# A nanobody against a clostridial FeoA domain

Target, a FeoA domain protein from Clostridia: MKNIMKLSEVPVNYTAKIINNHLKGLPKQRLLDLGIIKGSKIYVLRKSAWGDPTAYFVKGTCIALRVEEANNIEVELWD

Starting nanobody (VHH), the binder: QVKLQQSGGGLVQPGGSLRLSCAASESLRSIPIGGWYRQAPGNQRELVATILRNGDTYYADSVKGRFTISRDNAKNTVYLQMNNLEPGDTAVYYCNLIKLTPSVEDINYWGQGTQVTVSS

Backbone model:
């Protein structure tokens, strides 16, 4: 059984699979509009120089998420 | 500024193979995302394949099992091996490298384009 973890806990250069998106409102709609849904692979690119936000690569697009946003996304590590 | 020089491509019969190359002017070790796009006349540019710094790859459904993206950090080059080519693969192919600023904004670099023609 694979461990479910928060997206914010995934190390840089790792890929995870989205299990649940607990965001509400506009932040959730933003991800849905980009096609980022359950089962999407999301790769952790790097943190900004200031530590937050973190850049992710998903569905051919770079997106930045703050830790409070990434905390609301459950993932499992992609082997 | 990263400069990209593409090579490869050309005319091939259906079922044939080609390998595209994209040489970067700086180390690929600092570049987290490489990819190939293609554009046929009258169509929008579409993603073909992506390779990440960690080695993970992604492919468009239309090319899965036929195309392989790879990178050679020693040569600072990204490759696209295209096997079992079909007339529908005819397009100009563009390599793309993406860097991030310290504020994690993406900067896209594009190659000059390489024509691939698959004629029956």
């Amino acid at each position: 059984m694979k461990n479910i973890m928060k997206l914010s806990e995934v190390p840089v250069n790792y890929t995870a699979k989205i299990i649940n998106n607990h965001l509400k409102g506009l932040p959730k709609q933003r991800l849905l509009d980009l096609g980022i849904i359950k089962g999407s692979k999301i790769y952790v690119l790097r943190k900004s120089a200031w530590g937050d936000p973190t850049a992710y690569f998903v569905k051919g697009t770079c997106i930045a998420l703050r830790v409070e946003e990434a905390n609301n996304i459950e993932v499992e590590l992609w082997d | 500024q990263v400069k990209l020089q593409q090579s490869g491509g050309g005319l091939v019969q259906p079922g044939g193979s080609l390998r595209l190359s994209c040489a970067a002017s700086e180390s690929l070790r600092s570049i987290p995302i490489g990819g190939w796009y293609r554009q046929a006349p009258g169509n929008q540019r579409e993603l073909v394949a992506t390779i990440l710094r960690n080695g993970d790859t992604y492919y468009a459904d239309s090319v899965k099992g036929r195309f392989t993206i790879s990178r050679d950090n020693a040569k600072n080059t990204v490759y696209l091996q295209m096997n079992n080519l079909e007339p529908g693969d005819t397009a100009v192919y563009y390599c793309n490298l993406i860097k991030l600023t310290p504020s994690v904004e993406d900067i896209n670099y594009w190659g000059q384009g390489t024509q691939v023609t698959v004629s029956s």

The site lay across the target's strands and adjoining loops. Binder CDR1 and CDR2 covered a largely hydrophobic patch formed by target Y43, L45 and F57, with CDR2 also reaching polar N13, T15 and K41. CDR3 ran along target R46 to W50 and touched C62.

All structures and binding effects here were predicted; none were measured. Numbering is sequential along each chain, with no antibody scheme. Each mutant was built on the baseline, the best design up to that point.

## The CDR2 tip and the CDR3 flank

Carrying N54R, the modelled complex appeared less stable than the baseline. Binder N54 had hydrogen-bonded to the backbone of target N13 and rested on Y43. The mutant could not be placed reliably, so any mismatch between long, charged arginine and this site remained an inference.

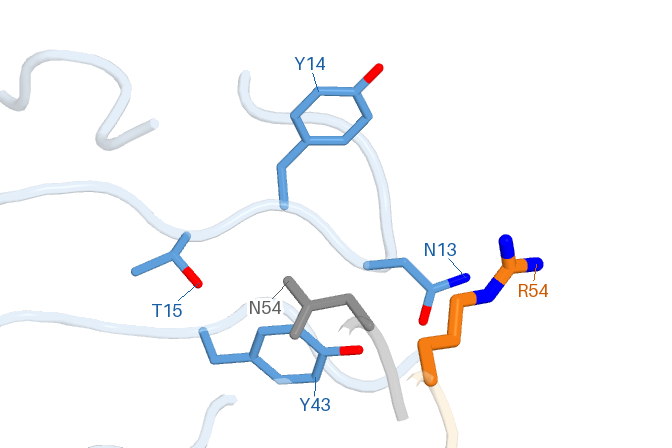
N54R near target N13, T15 and Y43, with the old side chain gray, the new one orange and target residues blue. Only one of the repeated predictions is pictured each time, with dashes for its possible hydrogen bonds; the description keeps to bonds found in a majority of the models.

In the model, L100V+V104L+D106V left the binder far better at binding, and it became the baseline. Binder V100 stayed against target L45 and R46 and gained a backbone hydrogen bond to R46, while T101 lost its own. L104 added target P53 to its neighbours R46, S48 and A55, and V106 met C62 without aspartate's charge. Closer nonpolar packing may have outweighed the loss of binder R53's hydrogen bonds, though no mutation could be credited alone.

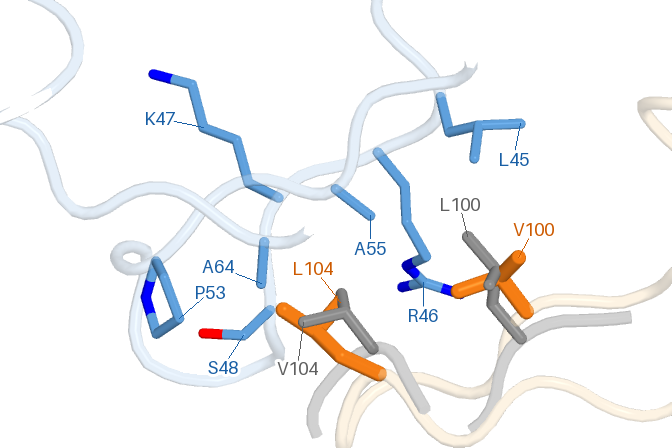
V104L and L100V with target L45, R46, S48, P53 and A55.

## Around target Y43 and F57

When L52F was introduced, the predicted complex was tighter. Binder F52 kept leucine's contacts with target Y43 and F57 and extended to T15, while binder I33 also reached Y43. A broad aromatic ring plausibly covered this aromatic patch more fully. F52 was carried forward.

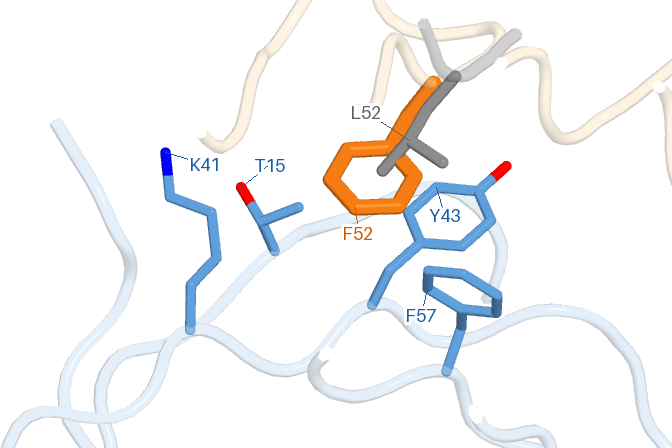
L52F with target T15, Y43 and F57.

Versus the baseline, F52T+R53I+I98V was predicted to bind worse. Binder T52 reached only target Y43, and V98 gave up F57 for a glancing contact with C62. Position 53 was peripheral before and after. Shortening two side chains around target F57 probably left its ring poorly covered.

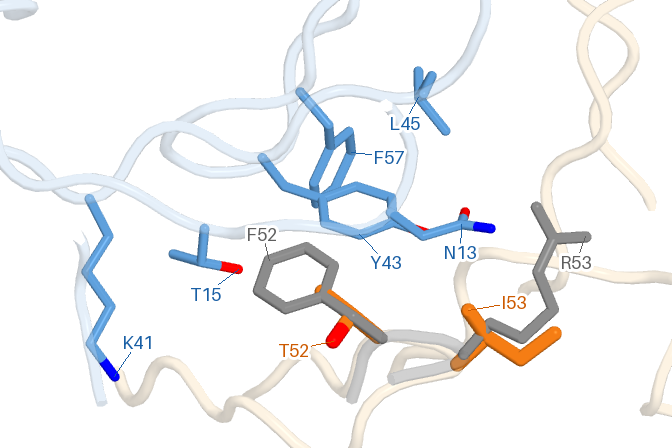
F52T and R53I with target N13, T15, Y43 and F57.

The set F52Q+T101D+L104Y fell far below the baseline in predicted binding. It replaced the binder's ring at 52 with an amide, added a charge at 101 near target R46, and enlarged the leucine that had lain against R46, S48 and P53. No dependable binding geometry emerged, so the contacts could not identify a cause.

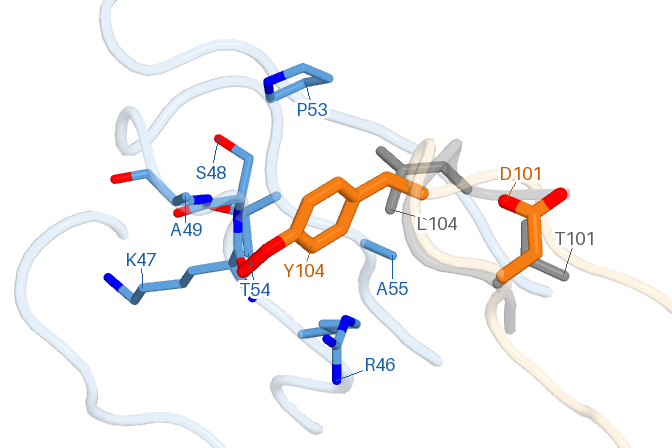
L104Y and T101D with target R46, S48 and P53.

With I33T+F52T+Y58I, the computed complex appeared far less stable. Binder T33 lost target L45, and T52 lost T15 and F57. Binder I58 settled against target K41, but D56 lost its salt bridge to that lysine. Two small polar side chains were probably a poor cover for the hydrophobic patch.

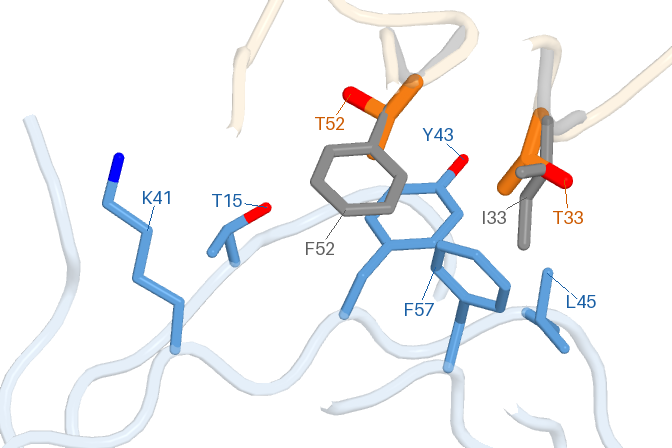
I33T and F52T with target T15, Y43, L45 and F57.

F52S+N54Y+D56H left the binder far worse at binding in the model. Binder S52 retained only target Y43. Y54 leaned on target N13 without asparagine's hydrogen bonds, and H56 kept the bond to T15 and touched D79 but lost the K41 salt bridge. Packing and polar contacts thinned together, and their shares could not be separated.

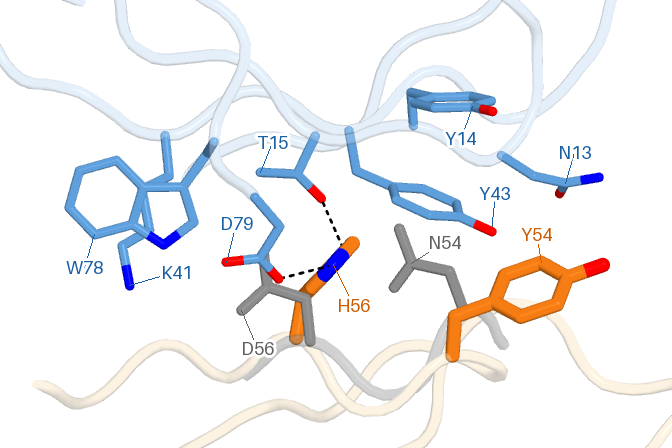
D56H and N54Y with target N13, T15, K41 and D79.

Introducing Y58V+I98Q+S103Y made no clear difference to predicted binding, and the baseline stayed. Binder Q98 only grazed target F57, where isoleucine had packed. V58 picked up target K41, and Y103 met W50 where serine had made no lasting contact. These gains and losses may have cancelled.

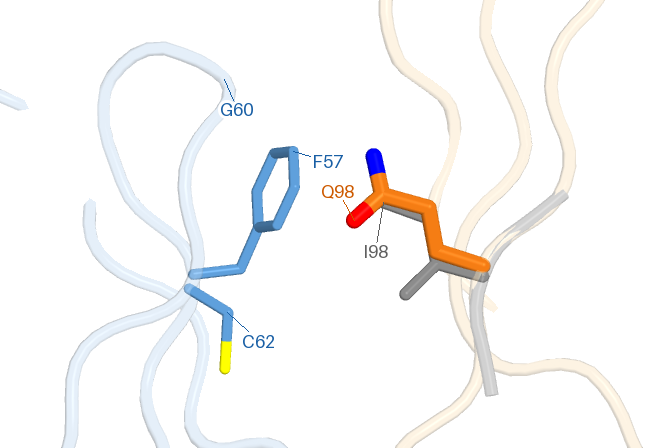
I98Q with target F57, G60 and C62.

L28I+I33V+Y58E was predicted to bind better than the baseline, and replaced it. Binder position 28 had no stable target contact either way, and V33 kept target Y43 and F57 while releasing L45. E58 lay against target K41, whereas tyrosine had only brushed K59. An acid beside lysine may have helped, although no salt bridge appeared and the mutation was not isolated.

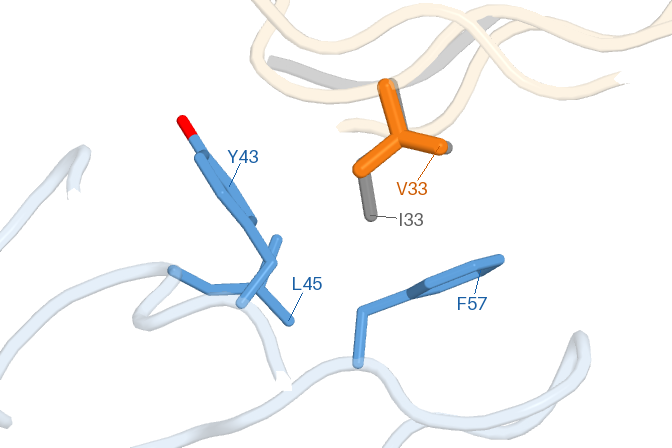
I33V with target Y43, L45 and F57.

V33L+D56S+T57E underperformed the new baseline by a large predicted margin. Binder L33 kept target F57 but lost Y43, S56 lost the hydrogen bond to T15, and E57 no longer made the backbone bond to K41. Binder P32, F52 and I98 also shed contacts, suggesting that the whole face had seated less well.

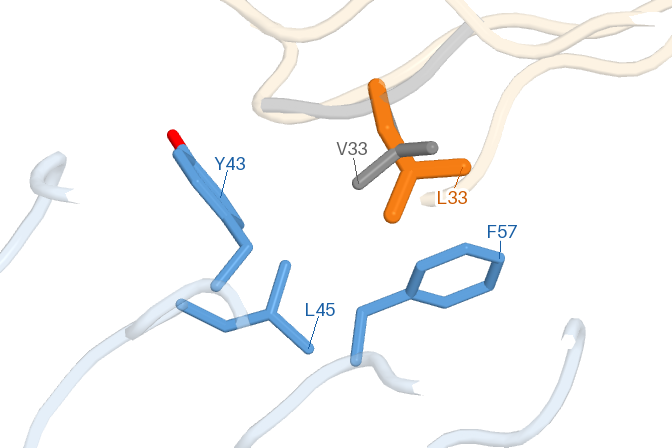
V33L with target Y43, L45 and F57.

## CDR2 beside target N13 and T15

Carrying R53S+N54G+D56T, the modelled complex appeared far less stable. Binder S53 only skimmed target N13, G54 lost the hydrogen bonds to it, and T56 lost the bond to T15. Binder P32 and V33 also came away from target Y43. The polar CDR2 contacts may have been holding their hydrophobic neighbours in position.

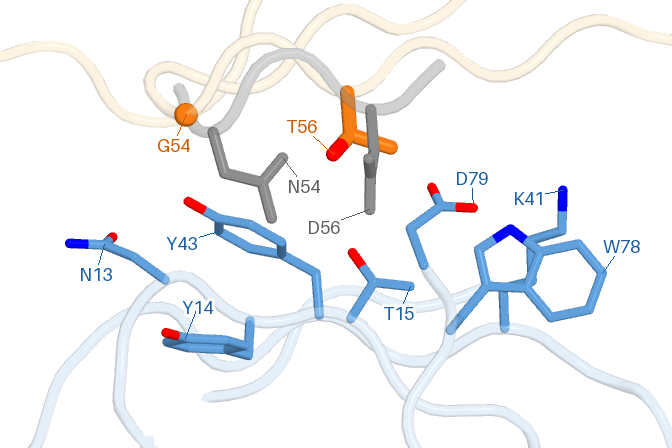
N54G and D56T with target N13, T15 and Y43.

In the model, D56Y alone left the binder far worse at binding. Binder D56 had hydrogen-bonded to target T15; tyrosine instead packed on T15, K41 and W78 and hydrogen-bonded to W78. Meanwhile, binder F52 lost target T15, and T57 and E58 lost K41. The bulky ring apparently made its contacts at its neighbours' expense, and it also removed a negative charge near the lysine.

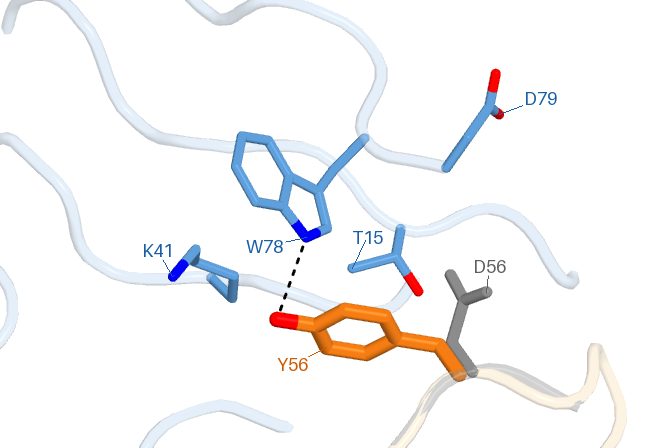
D56Y with target T15, K41 and W78.

## The loop prolines and the CDR2 face

When P32A+P102R+L104R was introduced, the predicted complex was far weaker. Binder P32 had rested on target Y43 and L45, P102 on R46 and A49, and L104 on R46, S48, P53 and A55. The mutant's position was too uncertain to assign new contacts. Repulsion between the added arginines and target R46 was one possible cause, and looser loops without the prolines another.

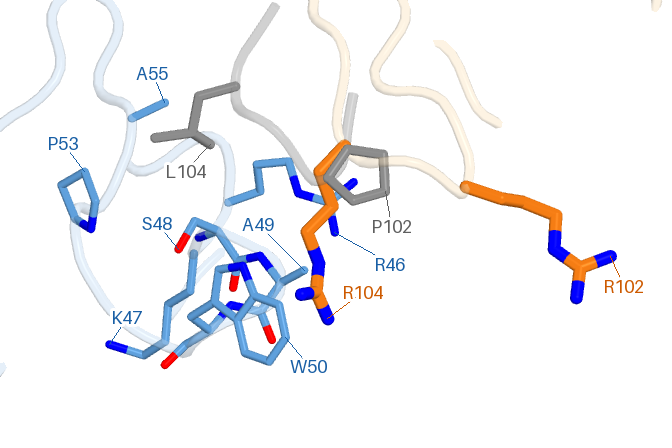
L104R and P102R, laid onto the baseline's pose, with target R46, S48, A49 and P53.

Versus the baseline, F52M+T57W+E58D was expected to bind worse. Binder M52 held target Y43 and F57 but not T15. W57 preserved the backbone bond to target K41, and D58 formed a salt bridge with it. That ion pair evidently did not offset the other changes, which included binder P32 leaving Y43 and R53 leaving N13.

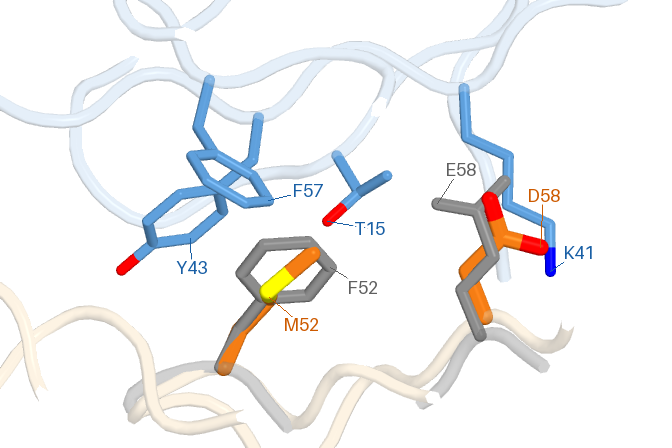
F52M and E58D with target T15, K41, Y43 and F57.

The set P32N+R53S+N54G fell far short of the baseline in predicted binding. Binder N32 only brushed target L45, S53 loosened from N13, and G54 exchanged the N13 hydrogen bonds for a backbone bond to Y43. Binder F52 and D56 lost packing on target T15, and binder K64 came close to target K41, a like charge. The loops may have shifted without proline's rigidity and asparagine's anchoring.

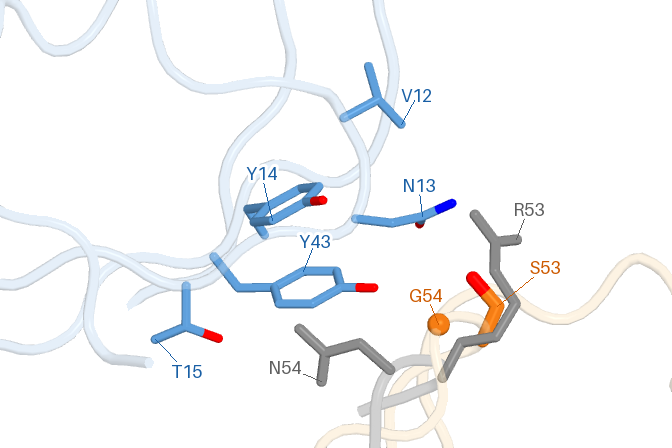
N54G and R53S with target N13, T15 and Y43.

With P32S+R53K+P102T, the computed complex appeared far less stable. Binder S32 made only faint contact with target Y43 and L45, and K53 did not reproduce arginine's packing on N13 despite sharing its charge. T102 kept the backbone hydrogen bond to target A49 but lost proline's packing there. The prolines may have supplied both loop shape and nonpolar surface.

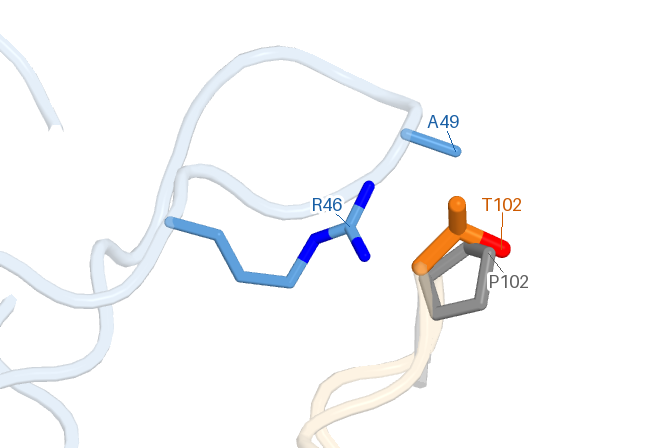
P102T with target R46 and A49.

T50F+F52L+R53L left the binder worse at binding in the model. Binder F50 touched target F57 just as threonine had, L52 gave up T15, and L53 only grazed N13 and Y43. A ring at 50 did not appear to replace the one at 52, consistent with the earlier gain from L52F alone.

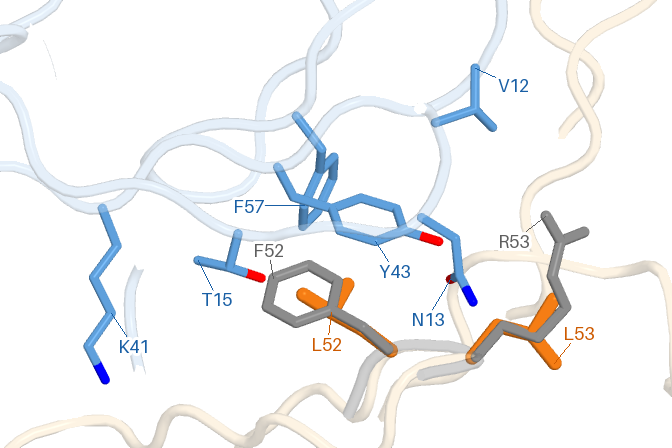
F52L and R53L with target N13, T15, Y43 and F57.

## The overall best design

The best design carried L28I+I33V+L52F+Y58E+L100V+V104L+D106V. It was predicted to bind far better than the starting nanobody, with a confidently modelled interface.

Final sequence: QVKLQQSGGGLVQPGGSLRLSCAASESIRSIPVGGWYRQAPGNQRELVATIFRNGDTEYADSVKGRFTISRDNAKNTVYLQMNNLEPGDTAVYYCNLIKVTPSLEVINYWGQGTQVTVSS

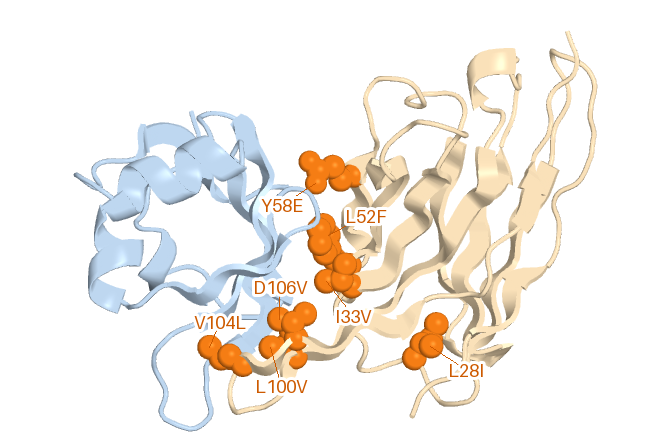
The whole final complex, with the target pale blue, the binder pale orange and side chains that differ from the start as orange spheres.

## What this target wants from a binder

The predictions favored close, mostly nonpolar cover over target Y43, L45 and F57, supplied by binder P32, V33, T50, F52 and I98. Phenylalanine at 52 was the only improvement isolated by a single mutation, and its ring also reached target T15.

At the polar edge, they favored compact hydrogen-bonding side chains: binder N54 against target N13, and D56 against T15. Binder R53 packed on N13, while the T57 backbone and E58 met target K41, although an acid at 58 was never tested alone.

Along CDR3, they favored uncharged, aliphatic residues. Binder V100 and P102 combined packing with backbone hydrogen bonds to target R46 and A49, respectively. L104 lay among target R46, S48, P53 and A55, and V106 covered C62. Here the evidence came from grouped mutations.

The clearest things to avoid were arginine at binder 54 and tyrosine at 56, each predicted to weaken binding alone. Combined mutants also argued against small or polar residues at 52, replacing P32 or P102, and adding arginines beside target R46. In these models, a new hydrogen bond or salt bridge was not enough when the surrounding contacts were lost.